Biochemist: Which surface of the target does this nanobody cover?

Structural biologist: The target is the PH domain of human unconventional myosin-X, and the modelled site spans a helix, a nearby strand and adjoining loops. Every structure and binding outcome here comes from computation rather than experiment.

Biochemist: The target sequence is: EALKQGWLHKKGGGSSTLSRRNWKKRWFVLRQSKLMYFENDSEEKLKGTVEVRTAKEIIDNTTKENGIDIIMADRTFHLIAESPEDASQWFSVLSQVHA

The starting nanobody is: EVQLVESGGGVVQPGGSLRLSCAASGFTFSIYNMYWYRQAAGIERELIASIFPNGLAKYVDSVKGRFTISRDNSENTMYLQMNSLRAEDTGLYYCARLGPGRFSTRPPPADEMDYWGQGTLVTVSS

The two are predicted to dock like this:
């Protein structure tokens, strides 16, 4: 069962500079140590997976309201939560898995 | 407007116990990471324990197994239960808040805290 699931905005990770600048709304699901994100809440089209235990750090992003950065060895996932409360809840479950 | 008030310090013999409290007011306590720091004379403040909004706690190695941090979000209060106290635990104990909407899985440096309590003195002596 998911530790937390919900909508987050994610900065694009495509190969083009334009794709990396675009924010996309994705359905995120954290199960055990894997944070998966899908095109929508049907969970039929997986867009990517983050192994949270291998993250170097998980921190706020002070340049964006409700921003969360998951810093990996090879990239940073930039997320925006719906509210300060949602950001705090996401940080809580992510930090628990990361520990 | 934001206040953090520590209490519970005192004089105790080695091996003894103390329970510190940090009463918080003026902000939405339940969504903030909170921290205990301590300071021995002539030394910089050191982080000893942290607690996330959901109650997850982290400790530095020197206090693991002896200290327990906890929080009661309905009472806007954080606690530090200190057991098996040693002379090296002597110092001024501070509670601290990481800035608004701030969170991190790494130990934050003290200069990232935006509010500090006045401190409560713990003296461990025979």
């Amino acid at each position: 069962e998911a530790l937390k699931q919900g909508w987050l905005h994610k900065k694009g990770g495509g190969s083009s500079t334009l794709s990396r600048r675009n924010w996309k709304k994705r359905w995120f699901v954290l199960r055990q140590s894997k944070l998966m994100y899908f095109e929508n809440d049907s969970e039929e089209k997986l867009k990517g997976t983050v192994e949270v235990r291998t993250a170097k750090e998980i921190i706020d992003n002070t340049t964006k309201e409700n921003g969360i950065d998951i810093i990996m060895a090879d990239r940073t996932f930039h997320l925006i939560a719906e509210s300060p409360e949602d950001a705090s809840q996401w940080f809580s479950v992510l930090s628990q898995v990361h520990a | 407007e934001v206040q953090l008030v520590e209490s519970g310090g005192g004089v105790v013999q080695p091996g003894g116990s103390l329970r510190l409290s940090c009463a918080a007011s003026g902000f939405t306590f339940s969504i903030y990471n909170m921290y205990w720091y301590r300071q021995a004379a002539g030394i910089e403040r050191e982080l000893i324990a942290s607690i996330f909004p959901n109650g997850l706690a982290k400790y530095v190695d020197s206090v693991k197994g002896r200290f327990t941090i906890s929080r009661d979000n309905s009472e806007n209060t954080m606690y530090l239960q200190m057991n098996s106290l040693r002379a090296e635990d002597t110092g001024l104990y501070y509670c601290a808040r990481l800035g608004p909407g701030r969170f991190s899985t790494r130990p934050p440096p003290a200069d990232e805290m935006d509010y500090w309590g006045q401190g409560t003195l713990v003296t461990v002596s025979s």

Numbering runs sequentially along each chain, not by an antibody scheme. Each round mutates the best design so far, the parent sequence. Does L56Q, in the binder's CDR2, improve or worsen binding?

Structural biologist: It worsens predicted binding, so L56 stays. A hydrophobic side chain becomes a polar amide, but neither this variant nor the starting design can be placed reliably on the target, so contacts offer no explanation.

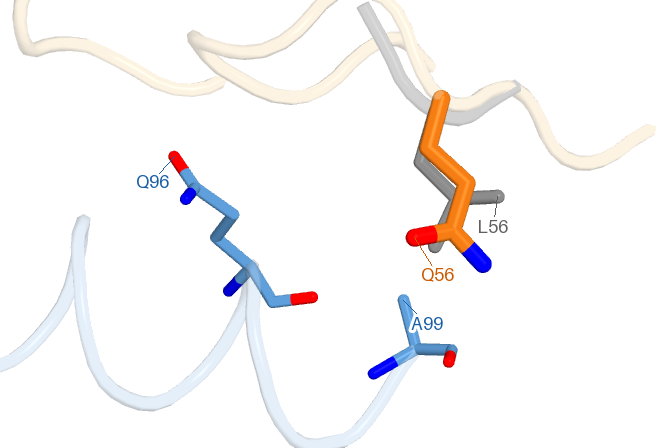
L56Q near target Q96 and A99, with the old side chain gray, the new one orange and target residues blue. The close-ups each come from a single predicted structure, whose polar contacts are dashed; some don't hold up in repeat predictions, and the text doesn't count them.

Biochemist: How do S30A and N33G in CDR1, together with T105F in CDR3, compare with the parent sequence?

Structural biologist: They probably underperform it and are dropped. Two small polar side chains are trimmed and another becomes a bulky ring. There is still no dependable pose, and no single mutation can be blamed.

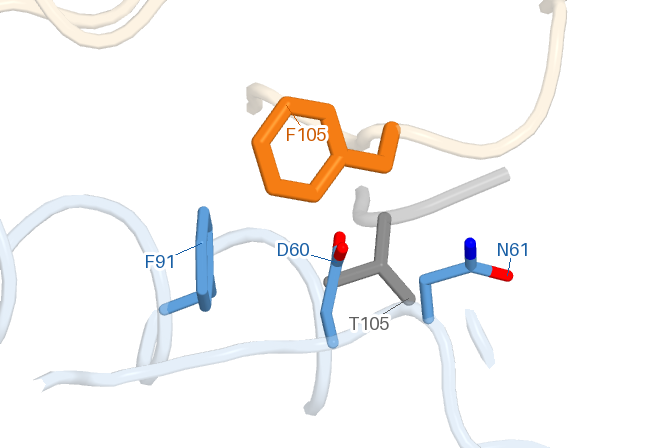
T105F with target D60, N61 and F91.

Biochemist: Does binding rise after L56F plus the CDR3 mutations F103R and S104T?

Structural biologist: Yes, predicted binding rises greatly, and this becomes the parent sequence. The nanobody now takes a defined position. Its F56 rests against target S95, Q96 and A99 at the end of the helix, where a broad ring may cover more surface than leucine. Binder R103 only grazes target E57, I58 and I59, while binder T104 brushes target I58 and F91. That makes F56 a plausible contributor, though this round cannot separate the three.

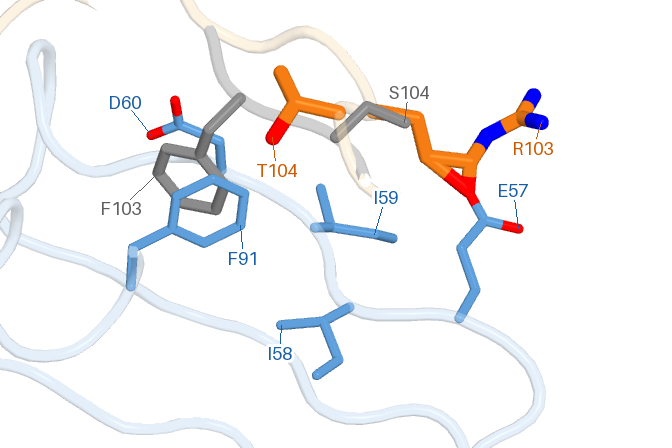
F103R and S104T with target E57, I58, I59, D60 and F91.

Biochemist: Is F52Y, in CDR2, harmful or helpful to the complex?

Structural biologist: Neither; it is predicted to be roughly neutral, so F52 stays. Both rings lie against F91, S92 and S95 on the target helix, suggesting that the added hydroxyl is tolerated but contributes little. Other contacts shift without net benefit: binder T104 gains a hydrogen bond to target E57, for example, while binder F56 loses its packing against target S95.

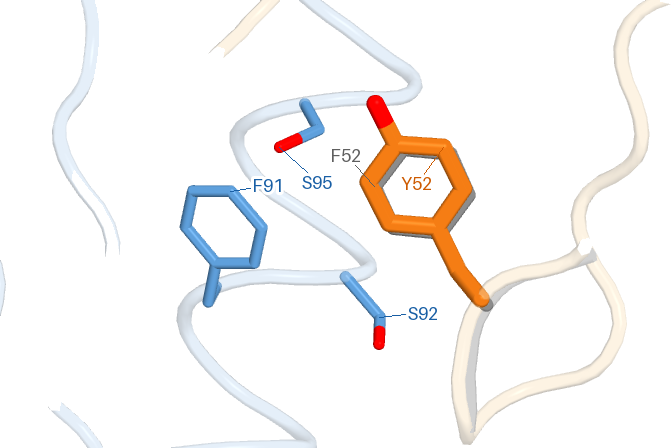
F52Y with target F91, S92 and S95.

Biochemist: Is binding worse or better with R103F?

Structural biologist: Neither; computed binding is about unchanged, and R103 is kept. Where arginine skims the target strand, the restored phenylalanine settles against target S88 and F91. The backbone of binder R102 gains a hydrogen bond to target D60, but that of binder N54 loses one to target S92. Arginine here therefore seems unnecessary for the large gain in the third round.

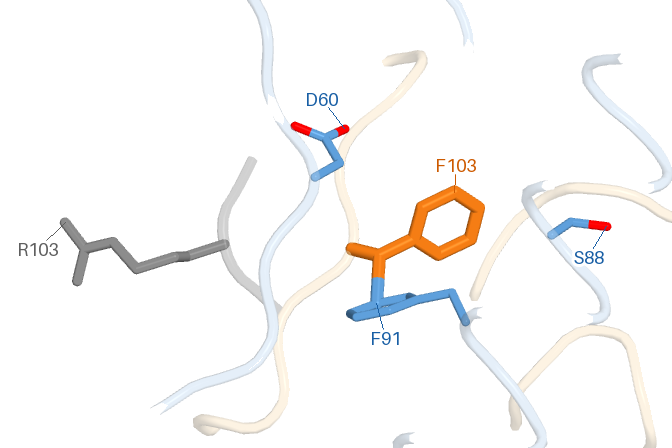
R103F with target D60, S88 and F91.

Biochemist: Can you tell me whether P100Y, in CDR3, improves or worsens binding?

Structural biologist: It improves predicted binding and joins the parent sequence. Proline hardly reaches target T63, whereas tyrosine hydrogen bonds to N66 in a target loop. Backbone hydrogen bonds also appear from binder I31 to target S88, and from binder R102 and R103 to target D60, although binder Y32 stops packing against target T63. The benefit may come from tyrosine's reach, from freeing the backbone of proline's constraint, or from both.

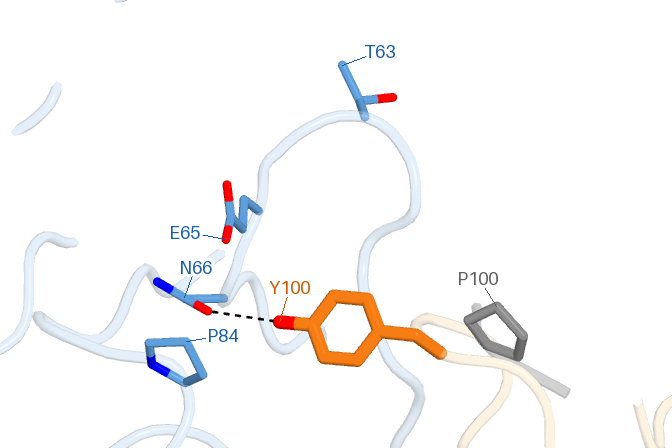
P100Y with target T63, E65, N66 and P84.

Biochemist: How does T104M fare against that parent sequence?

Structural biologist: It probably matches it and is not adopted. Threonine hydrogen bonds to target E57. Methionine uses its backbone to bond with target E57 and I58, and lies against target I58, F91, S95 and H98. However, the hydrogen bonds from binder I31 to target S88 and from binder Y100 to target N66 disappear, which may cancel the value of the extra packing.

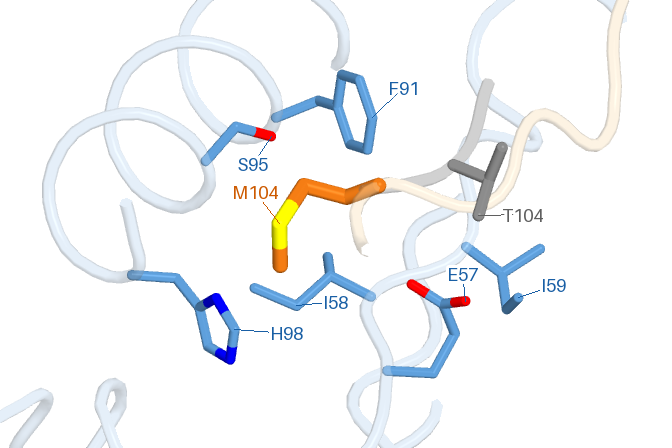
T104M with target E57, I58, F91, S95 and H98.

Biochemist: Does binding rise after P53S, in CDR2?

Structural biologist: No, predicted binding falls steeply, so P53 stays. Proline sits against S88 on the target helix, and with serine the nanobody has no reliable placement. Proline both supplies a nonpolar surface and restricts the backbone, so a small polar replacement may cost contact and loop shape together.

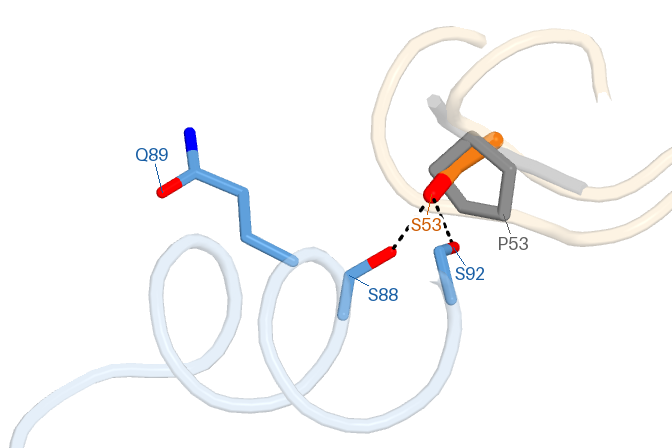
P53S with target S88, Q89 and S92.

Biochemist: Is F56R harmful or helpful?

Structural biologist: Very harmful, according to the prediction, and F56 is retained. The ring covers target S95, Q96 and A99, while the arginine variant finds no settled pose. A flexible, charged side chain is probably a poor substitute for a flat hydrophobic face on this uncharged patch.

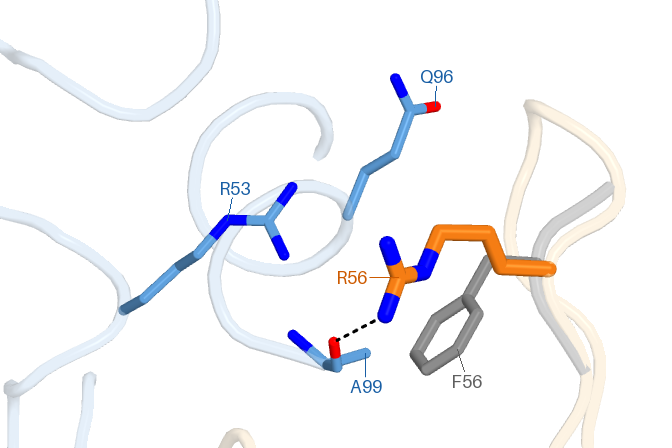
F56R with target R53, Q96 and A99.

Biochemist: Is binding worse or better with N54S, also in CDR2?

Structural biologist: It is predicted to be far worse, so N54 stays. Asparagine rests against target S92, hydrogen bonds to it through the backbone, and also hydrogen bonds to target Q96. With serine, the pose becomes uncertain. Serine is polar too, but it may be too short to reach target Q96 as the amide does.

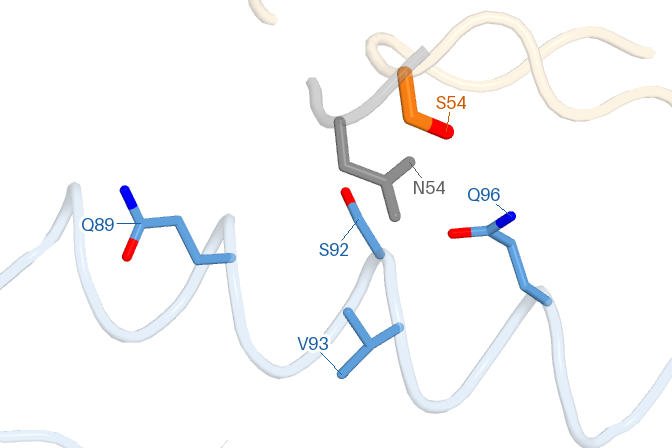
N54S with target Q89, S92, V93 and Q96.

Biochemist: Does T104S improve or worsen binding?

Structural biologist: It improves modelled binding, so the original serine returns to the parent sequence. Both residues hydrogen bond to target E57, and the contacts do not explain the difference. Losing threonine's branching methyl might ease the loop's fit, but size alone is an unlikely explanation, since the larger methionine does about as well as threonine.

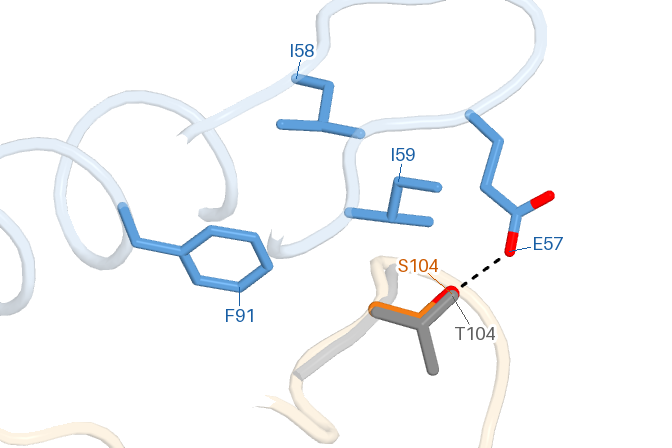
T104S with target E57, I58, I59 and F91.

Biochemist: How does F56A compare with the updated parent sequence?

Structural biologist: It probably underperforms it by a wide margin and is discarded. Alanine removes the ring that lies across target S95, Q96 and A99, and no trustworthy pose remains. Because a small nonpolar residue fares badly just as arginine does, the likely common cause is loss of the aromatic surface.

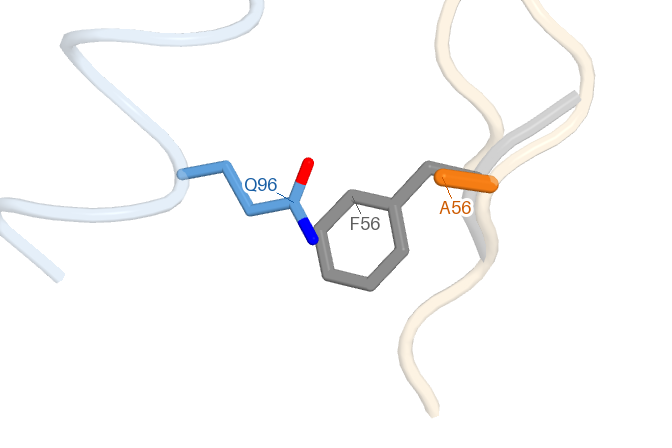
F56A with target Q96.

Biochemist: Does binding rise after R106H, in CDR3?

Structural biologist: No, computed binding falls sharply, and R106 stays. Arginine lies against E57 on the target strand and forms a salt bridge with it. Histidine, shorter and mostly uncharged, keeps the packing without the bridge. Binder R103 also loses a backbone hydrogen bond to target D60 and its packing against target S88. New contacts from binder Y100 to target N61 apparently cannot compensate, suggesting that the charge pair helps anchor CDR3.

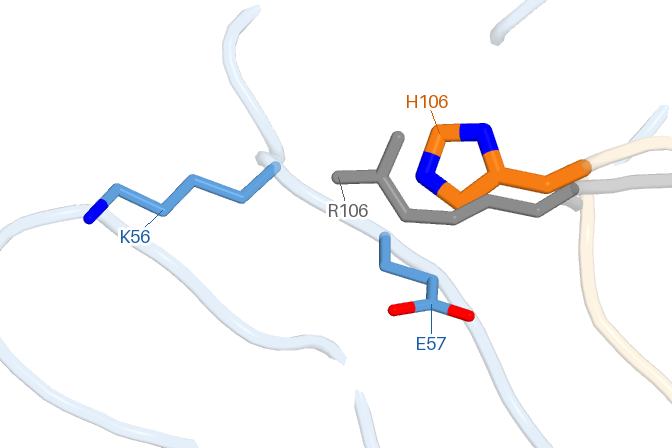
R106H with target K56 and E57.

Biochemist: Is Y100F harmful or helpful to the complex?

Structural biologist: Strongly harmful in the prediction, so Y100 is kept. In the current parent sequence, tyrosine leans on target P84, whereas phenylalanine holds no consistent target contact. Some contacts form elsewhere, but binder I31 loses its backbone hydrogen bond to target S88, and binder F56 comes away from target S95 and A99. The hydroxyl seems to matter, perhaps by positioning the ring. The earlier bond to target N66 is not a steady feature of this parent sequence, so I cannot simply blame its loss.

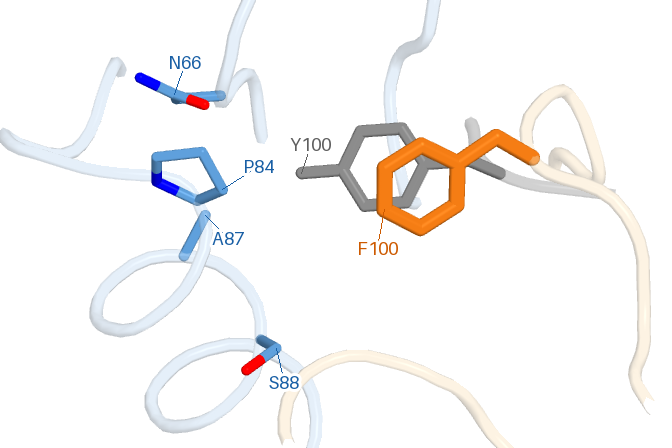
Y100F with target N66, P84, A87 and S88.

Biochemist: Is binding worse or better with F56R, Y100F and R103L together?

Structural biologist: Predicted binding is far worse, and none is carried forward. In the parent sequence, binder F56 covers the end of the target helix and binder Y100 meets target P84. Binder R103 is by now well engaged, with a salt bridge and backbone hydrogen bonds to target D60, a hydrogen bond to target S88 and packing against target F91. The variant cannot be placed with confidence. Leucine cannot form that salt bridge, but the other two mutations are each very damaging alone, so its own effect is unknown.

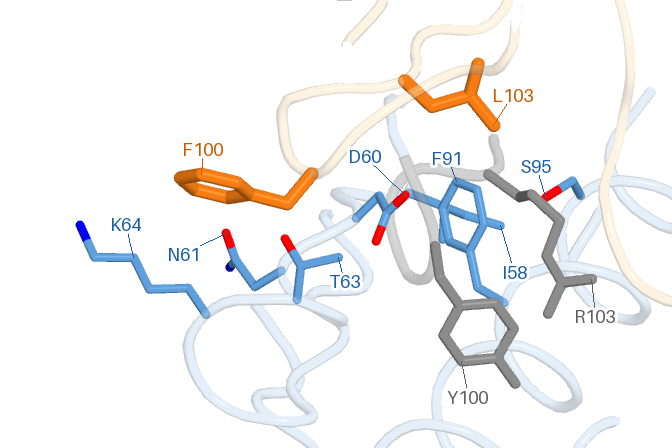
R103L and Y100F with target I58, D60, N61, T63, K64, F91 and S95.

Biochemist: Which design comes out best overall?

Structural biologist: The one from the eleventh round, which differs from the start by L56F, P100Y and F103R. It has a confidently modelled interface and is predicted to bind far better than the starting nanobody.

Its sequence is: EVQLVESGGGVVQPGGSLRLSCAASGFTFSIYNMYWYRQAAGIERELIASIFPNGFAKYVDSVKGRFTISRDNSENTMYLQMNSLRAEDTGLYYCARLGYGRRSTRPPPADEMDYWGQGTLVTVSS

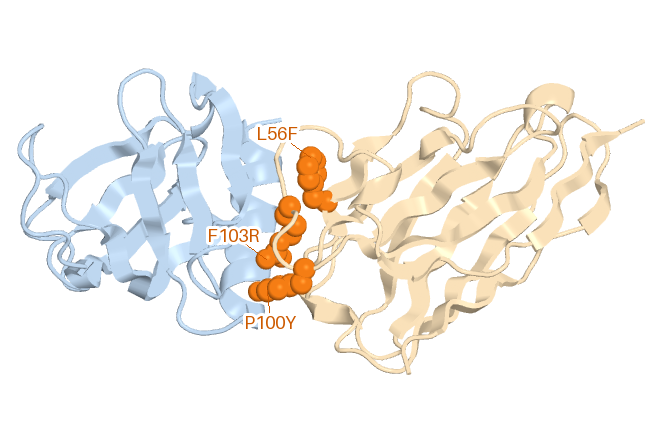
The whole final complex, with the target pale blue, the binder pale orange and side chains that differ from the start as orange spheres.

Biochemist: So what does this target want from a binder?

Structural biologist: Along the target helix, the predictions favor a CDR2 with phenylalanine or tyrosine at 52, proline at 53, asparagine at 54 to bond with target S92 and Q96, and phenylalanine at 56 over target S95, Q96 and A99. Near target P84, they favor tyrosine at binder position 100, with binder I31 packing nearby.

Along the strand, they favor serine at binder 104 and arginine at 106, both engaging target E57. Binder R103 pairs with target D60, though phenylalanine does about as well in an earlier parent sequence. Binder T105 bonds to the backbone of target I58 but is never varied alone.

The predictions disfavor replacing the binder's ring at 56 with alanine or arginine, putting serine at 53 or 54, and trading arginine for histidine at 106. They also disfavor removing the hydroxyl at 100, however conservative that mutation looks.